Biochemist: The target is a PIN domain-containing protein from Pseudomonadota.

Target sequence: MRVFLDTNVLASAIATRGLCAELFEAVLAEHELIISQNLLTELDRILALKFGIPESVRTDFASLIAEMAIQMAAPGNVPEGIPDADDAPLIAAALSGGAACFITGDKALLALEQIAGMAMLSPRQFWERTRVPR

Starting minibinder: QLNENEKITLKEFVILKEEIIEKFSSKIGILSDDDGYIAEIYSDDKEALAEFFSSIIKLYRRLIQ

In silico complex, binder last:
Amino acid sequence: MRVFLDTNVLASAIATRGLCAELFEAVLAEHELIISQNLLTELDRILALKFGIPESVRTDFASLIAEMAIQMAAPGNVPEGIPDADDAPLIAAALSGGAACFITGDKALLALEQIAGMAMLSPRQFWERTRVPR
Amino acid sequence: QLNENEKITLKEFVILKEEIIEKFSSKIGILSDDDGYIAEIYSDDKEALAEFFSSIIKLYRRLIQ
Repeated sequence: MRVFLDTNVLASAIATRGLCAELFEAVLAEHELIISQNLLTELDRILALKFGIPESVRTDFASLIAEMAIQMAAPGNVPEGIPDADDAPLIAAALSGGAACFITGDKALLALEQIAGMAMLSPRQFWERTRVPR
Repeated sequence: QLNENEKITLKEFVILKEEIIEKFSSKIGILSDDDGYIAEIYSDDKEALAEFFSSIIKLYRRLIQ
């Protein structure tokens, strides 16, 4: 399925071990990663301001993510019902890219369950719903 | 052949990523919650931070070749 990860999920998946990392590995192996330029811009800002990562490393990080994704989604129209206006541009881009689900830890977004047919899932919910017995 | 540009499997990737995380564990603190979300990354050593992320990036590039 087409999967869009919010900024914190993506950063956590790449930099650590744990459920976010396992989810991301499953997405790369078995699903389709959708990203957007505003996701990359937000990620770059966090890496620079919170983590102090040098520009050359941040540029290479963005390039890597763009290579892993199957699509860079265009900006989209903001749907109604988003609790925090700051989340709207990412959600709009995910919808524009045809994402089936938006993976987030934000409890306010998770409480919506879906936006315009796109499922709002935690990493745990995505992992539990997509796990297939062999 | 050297293993510097060698494609790796997902299983090899997971092992090698763990080794990178352990290598930097004394220099880089990562605080995460029960679901693995990063609450904070901190280090007094900016060169170690840059090296850590560069190592992770190189590893991913070997995975997706």

Structural biologist: Every structure and every effect on binding here comes from computation, not experiment.

Biochemist: For the first round, sort the binder replacement I41K into one of three bins: stronger binder, weaker binder, or no change.

Structural biologist: Stronger binder, by prediction, so it becomes the running best. Ile41, on the binder's second strand, rests against target Phe51, whereas lysine finds no lasting partner. Elsewhere, contacts form with target Ala11, Thr16 and Leu47, while others with Glu25 and Ile53 fade. Any benefit seems indirect, since the lysine's own contacts don't explain it.

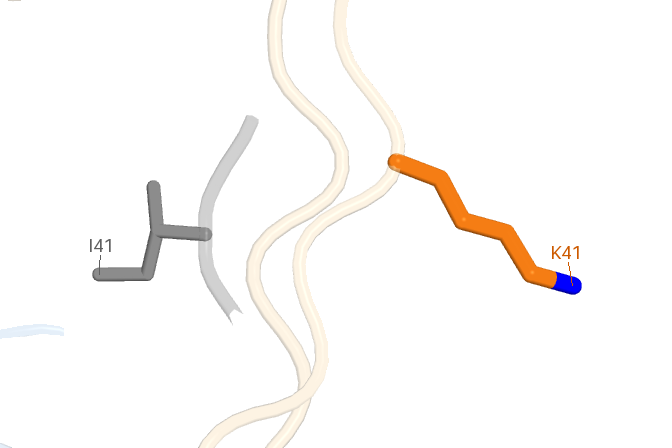
I41K, with the old binder laid onto the new pose, the old side chain gray and the new orange; target residues, blue in close-ups, are too distant to appear. In every panel, a dashed line is a polar contact in that particular model; the discussion ignores those that don't recur across predictions.

Biochemist: Is V14K/E18D/I38L predicted to improve on the running best?

Structural biologist: No, roughly equal, so it isn't kept. On the binder's first helix, Lys14 adds salt bridges to target Glu22 and Glu25, and Asp18 preserves the one to target Arg17. On its second strand, Leu38 keeps isoleucine's contacts, reaches target Thr16 and makes a backbone hydrogen bond to target Ser12. The additions bring no evident advantage.

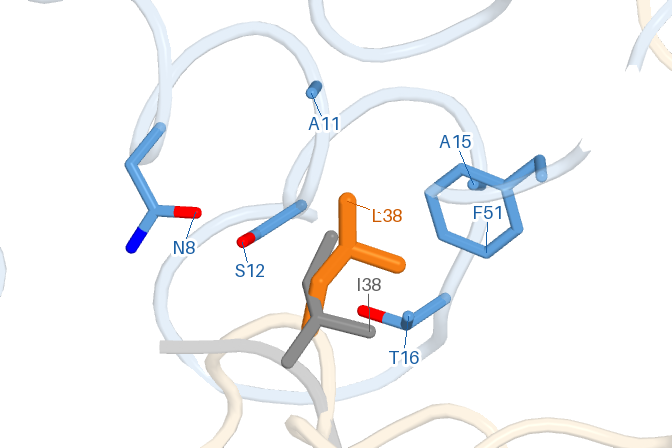
I38L with target Ala11, Ser12, Thr16 and Phe51.

Biochemist: Estimate whether I56V improves, impairs, or maintains binding.

Structural biologist: Likely maintains, according to the model, and Ile56 stays. Both side chains reach target Ile14 from the binder's second helix, so isoleucine's extra carbon seems dispensable.

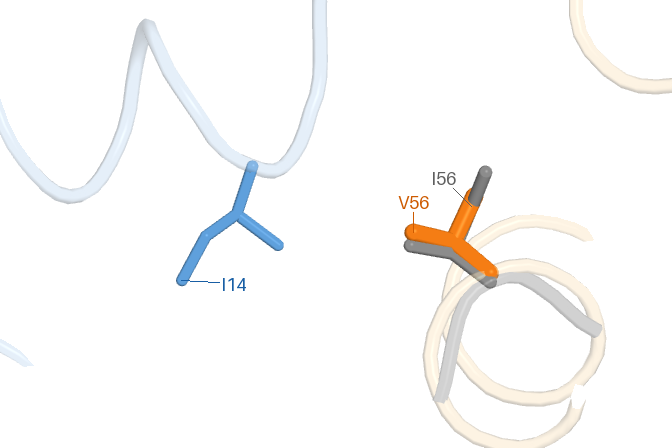
I56V with target Ile14.

Biochemist: Is F13L/V14K/I38L/F52Y a weaker or stronger partner for the target?

Structural biologist: Stronger, the prediction suggests, and all four are carried forward. Binder Tyr52, on the second helix, keeps phenylalanine's contact with target Ala15 and adds a hydrogen bond to its backbone. Binder Lys14 again pairs with the two glutamates, Leu38 again bonds to target Ser12, and binder position 13 still only grazes target Glu25. Since V14K and I38L brought no gain alongside E18D, the new hydroxyl is a plausible contributor, but it isn't tested alone.

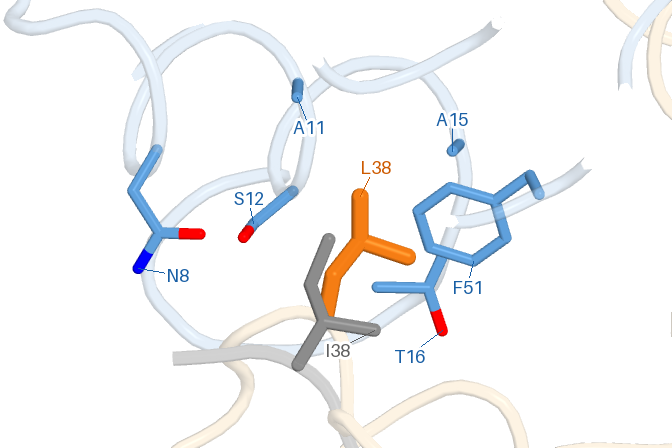
I38L with target Ala11, Ser12, Ala15 and Phe51.

Biochemist: Does N3P/E18D/A39G give the target a stronger partner than the running best?

Structural biologist: No, an equivalent one is predicted, and it is set aside. Binder loop position 3 has no stable target contact either way, and Asp18 retains the bridge to target Arg17. Glycine at binder strand position 39 gives up only a faint touch on target Phe51.

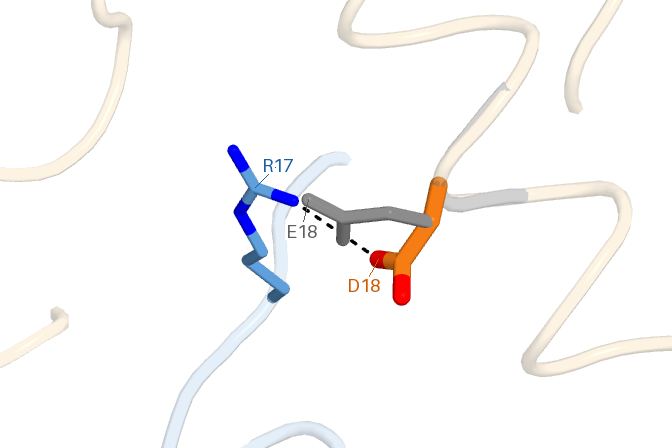
E18D with target Arg17.

Biochemist: Is binding impaired by L10F/F53D/I64V?

Structural biologist: Yes, severely impaired in the model, so the running best stands. Binder Phe53 sits against target Ala15, Leu47 and Ile53, a nonpolar patch ill suited to a charge, and aspartate loses all three. Shortening binder Ile64 also releases target Glu67 and Met68. In the binder's loop, Phe10 trades target Ala29 for Leu28 and Met68, and the whole pose shifts. I suspect F53D most, though the effects can't be separated.

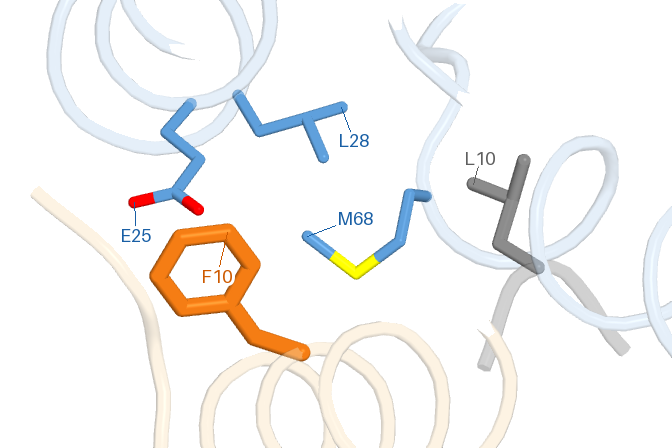
L10F with target Glu25, Leu28 and Met68, the old binder laid onto the new pose.

Biochemist: Which bin does Y60L belong in: stronger, weaker, or no change?

Structural biologist: Weaker, as computed, so Tyr60 stays. From the binder's second helix, its ring touches target Ile14, Phe24 and Leu64. Leucine keeps two of these but misses Phe24, which suggests that this hydrophobic patch rewards the reach and flat face of an aromatic ring.

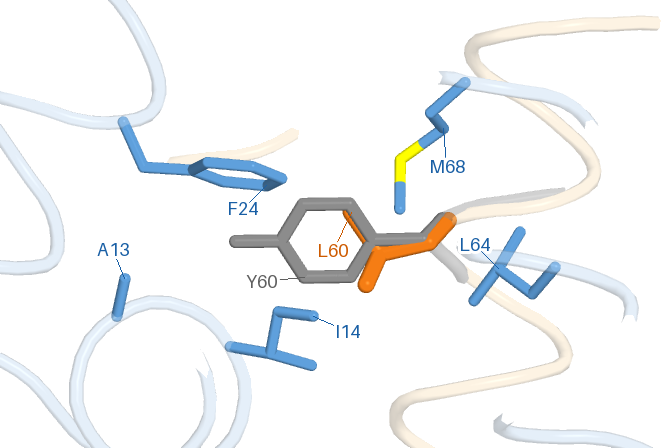
Y60L with target Ile14, Phe24 and Leu64.

Biochemist: Is K17E/Y42H/Y60R/I64L expected to be an improvement?

Structural biologist: No, a large step backward, and it is dropped. Binder Lys17 donates hydrogen bonds to the backbone of target Ala13, Ile14 and Thr16, at the end of a helix. Glutamate cannot do that, and it lies near the like charge of target Glu25. Binder Arg60 takes over those bonds but abandons tyrosine's hydrophobic patch. Either change could be costly. More mildly, binder His42 keeps its contacts with target Lys50 and Phe51, and I64L exchanges target Glu67 for target Leu64.

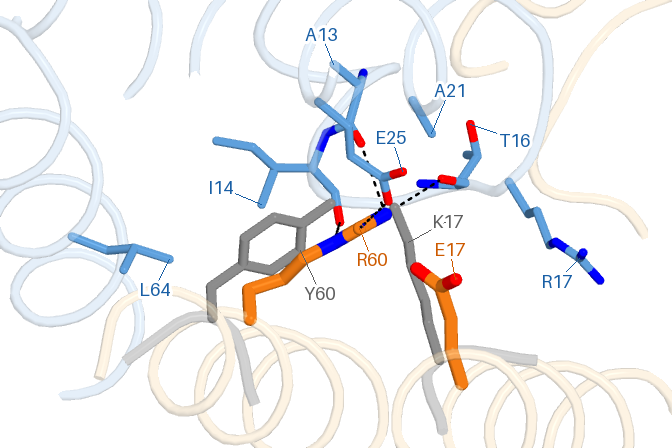
Y60R and K17E with target Ala13, Ile14, Thr16 and Glu25.

Biochemist: Would E18D alone improve, impair, or maintain binding?

Structural biologist: It is predicted to maintain it, and Glu18 stays. Either acid forms the salt bridge with target Arg17, so the exact length of the side chain seems unimportant.

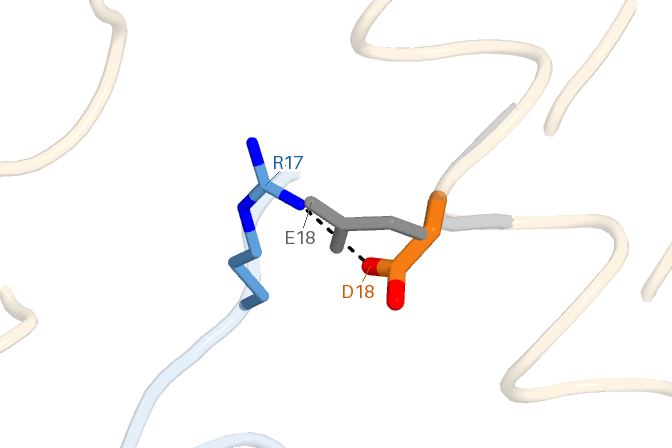
E18D with target Arg17.

Biochemist: Does E18Y/L31Y/R61S make a weaker or stronger partner?

Structural biologist: Weaker, it appears from the model, so none is kept. Binder Arg61 bridges to target Glu67, hydrogen-bonds to Ser63 and the Asp60 backbone, and leans on Leu64; little serine merely brushes that leucine. Binder Tyr18 lies against target Arg17 without pairing with its charge, and binder strand position 31 remains marginal. Losing polar links on both helices probably accounts for the decline.

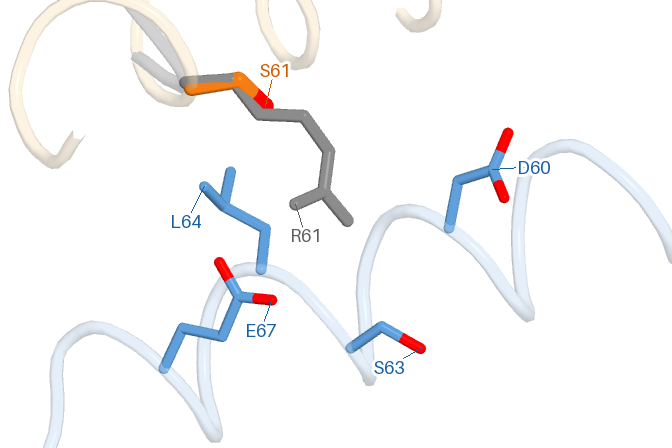
R61S with target Asp60, Ser63, Leu64 and Glu67.

Biochemist: Would L13I/K14R/I21V give the target a stronger partner?

Structural biologist: No, a weaker one is expected, and the running best holds. All three sit on the binder's first helix. Arg14 keeps lysine's bridge to target Glu25 but loses the one to Glu22. Binder Ile13 still skims target Glu25, and the smaller binder Val21 still meets target Arg17. These modest differences don't identify a cause.

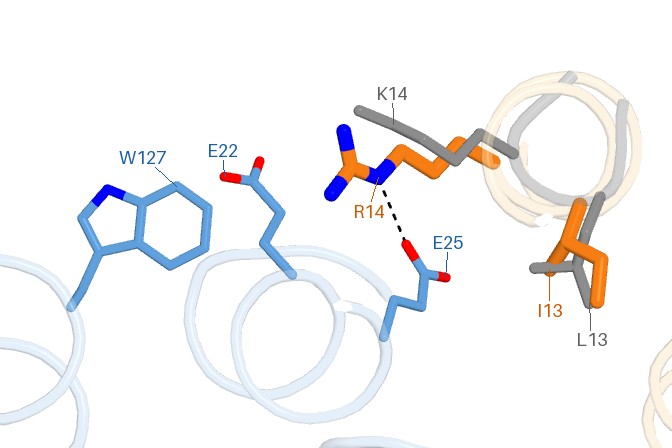
K14R and L13I with target Glu22, Glu25 and Trp127.

Biochemist: Does K17N/Y37L/K46R/L63M impair binding?

Structural biologist: Yes, the predicted loss is large, so it is discarded. Binder Asn17, shorter and uncharged, loses lysine's hydrogen bonds to the target backbone, and Y37L, on the second strand, gives up target Cys20 and Pro123. On the second helix, K46R settles against target Gly52, while L63M loses a glancing contact with target Leu28. The pose also moves. Both rounds that remove binder Lys17 fare badly, which implicates it without isolating it.

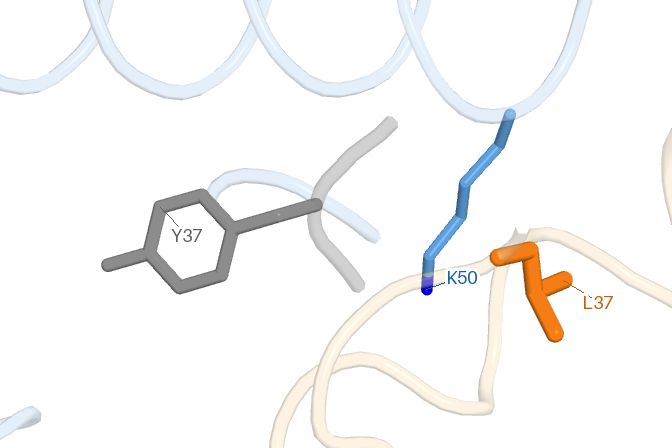
Y37L with target Lys50, the old binder laid onto the new pose.

Biochemist: How would you sort K14F/L31Y/R61S: stronger, weaker, or unchanged?

Structural biologist: Weaker in the prediction, and it isn't adopted. Binder Phe14 lies against target Ala21 and Glu25 but forfeits both salt bridges. Binder Tyr31 hardly reaches the target, and Ser61 again loses arginine's polar network. The recurrence of L31Y/R61S casts suspicion on that pair, with the contacts pointing toward R61S.

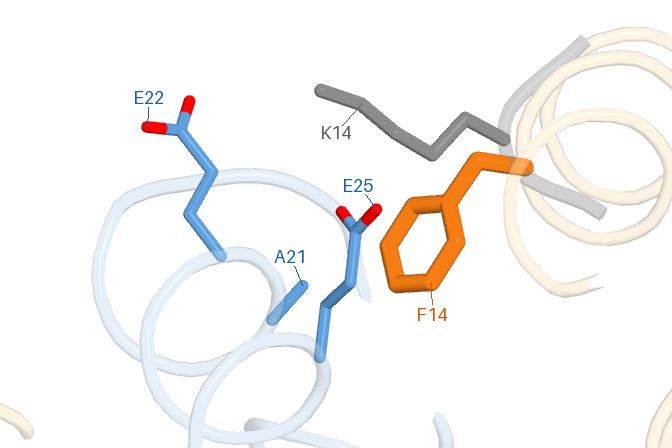
K14F with target Ala21, Glu22 and Glu25.

Biochemist: Is the reversal K41I predicted to improve on the running best?

Structural biologist: No, a step backward, so Lys41 stays. Isoleucine regains target Phe51, but contacts rearrange elsewhere, and binder Lys14 loses its bridge to target Glu25. This agrees with the first round: an extra hydrophobic contact need not help the interface as a whole.

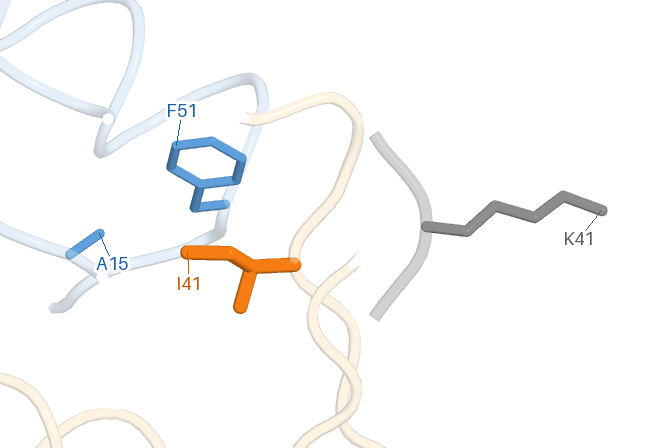
K41I with target Ala15 and Phe51, the old binder laid onto the new pose.

Biochemist: Estimate whether K14P/G29N/Y60F improves, impairs, or maintains binding.

Structural biologist: Likely improves, by computation, and this becomes the running best. Binder Phe60 keeps target Ile14, Phe24 and Leu64 and adds Met68, so a ring without a hydroxyl may suit that greasy patch. Binder Pro14 touches target Glu25 without salt bridges, suggesting that lysine's are dispensable. On the binder's first strand, position 29 still has no steady partner, but neighboring Ile30 gains a backbone hydrogen bond to target Thr16. No single replacement can take the credit.

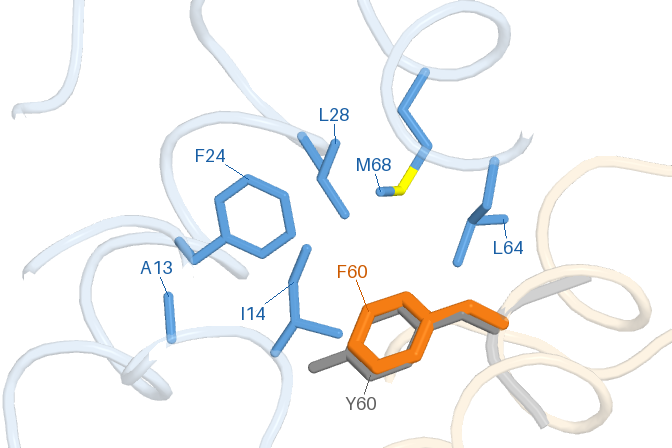
Y60F with target Ile14, Phe24, Leu64 and Met68.

Biochemist: Is L13K/D34S/R61V a weaker or stronger partner?

Structural biologist: Far weaker, the model suggests, and it is rejected. It can't be placed reliably on the target, so its contacts are unknown. In the running best, binder loop residue Asp34 bridges to target Arg124, and binder Arg61 to target Asp60 and Glu67. Serine and valine cannot pair with those charges, which may explain the loss, though L13K could contribute too.

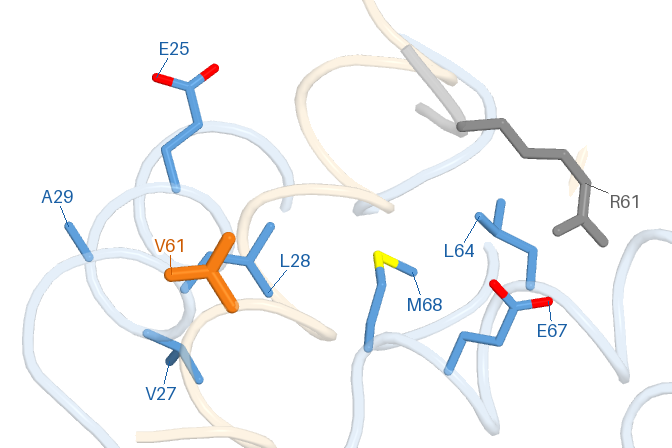
R61V with target Leu28, Leu64, Glu67 and Met68, the variant laid onto the earlier design's pose.

Biochemist: Does D34G/L38D/L63W offer a stronger partner than the running best?

Structural biologist: No, a much weaker one is predicted, so it isn't kept. Binder Gly34 loses the bridge to target Arg124. Binder Asp38 loses leucine's contacts with target Ala11, Ser12 and Phe51 and its backbone bond to Lys50, plausibly because a carboxylate is costly to bury there. Binder Trp63 gains packing against target Leu28 and Met68, apparently too little to compensate.

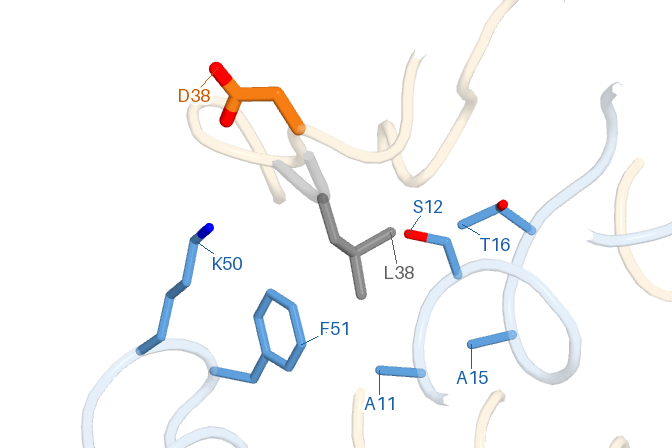
L38D with target Ala11, Ser12, Lys50 and Phe51.

Biochemist: Which design is best overall?

Structural biologist: The one carrying F13L/V14P/G29N/I38L/I41K/F52Y/Y60F, which has a confidently modelled interface and is predicted to bind far better than the start.

Final sequence: QLNENEKITLKELPILKEEIIEKFSSKINILSDDDGYLAEKYSDDKEALAEYFSSIIKLFRRLIQ

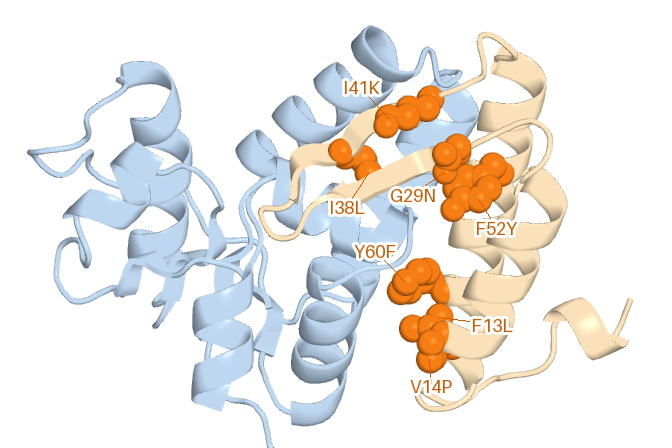
The final complex, with the target pale blue, the binder pale orange and side chains that differ from the start as orange spheres.

Biochemist: What does this target want from a binder?

Structural biologist: The predictions favor a hydrophobic face on the binder's second helix, made of Phe53, isoleucine or valine at 56, Ile57, Ile64 and an aromatic ring at 60 that reaches target Phe24. On the second strand, they favor leucine or isoleucine at 38, against target Phe51, and lysine over isoleucine at 41.

Around that core, they favor matched polar groups: binder Lys17 and Tyr52 bonding to the target backbone from Ala13 to Thr16, an acid at binder position 18 for target Arg17, binder Asp34 for target Arg124, and binder Arg61 for target Asp60 and Glu67.

They disfavor designs that put aspartate at binder position 38 or 53, put leucine or arginine at 60, or give up Lys17, Asp34 or Arg61. The preferences at 41 and for tyrosine over leucine at 60 rest on single replacements; most others are inferred from contacts and combined changes.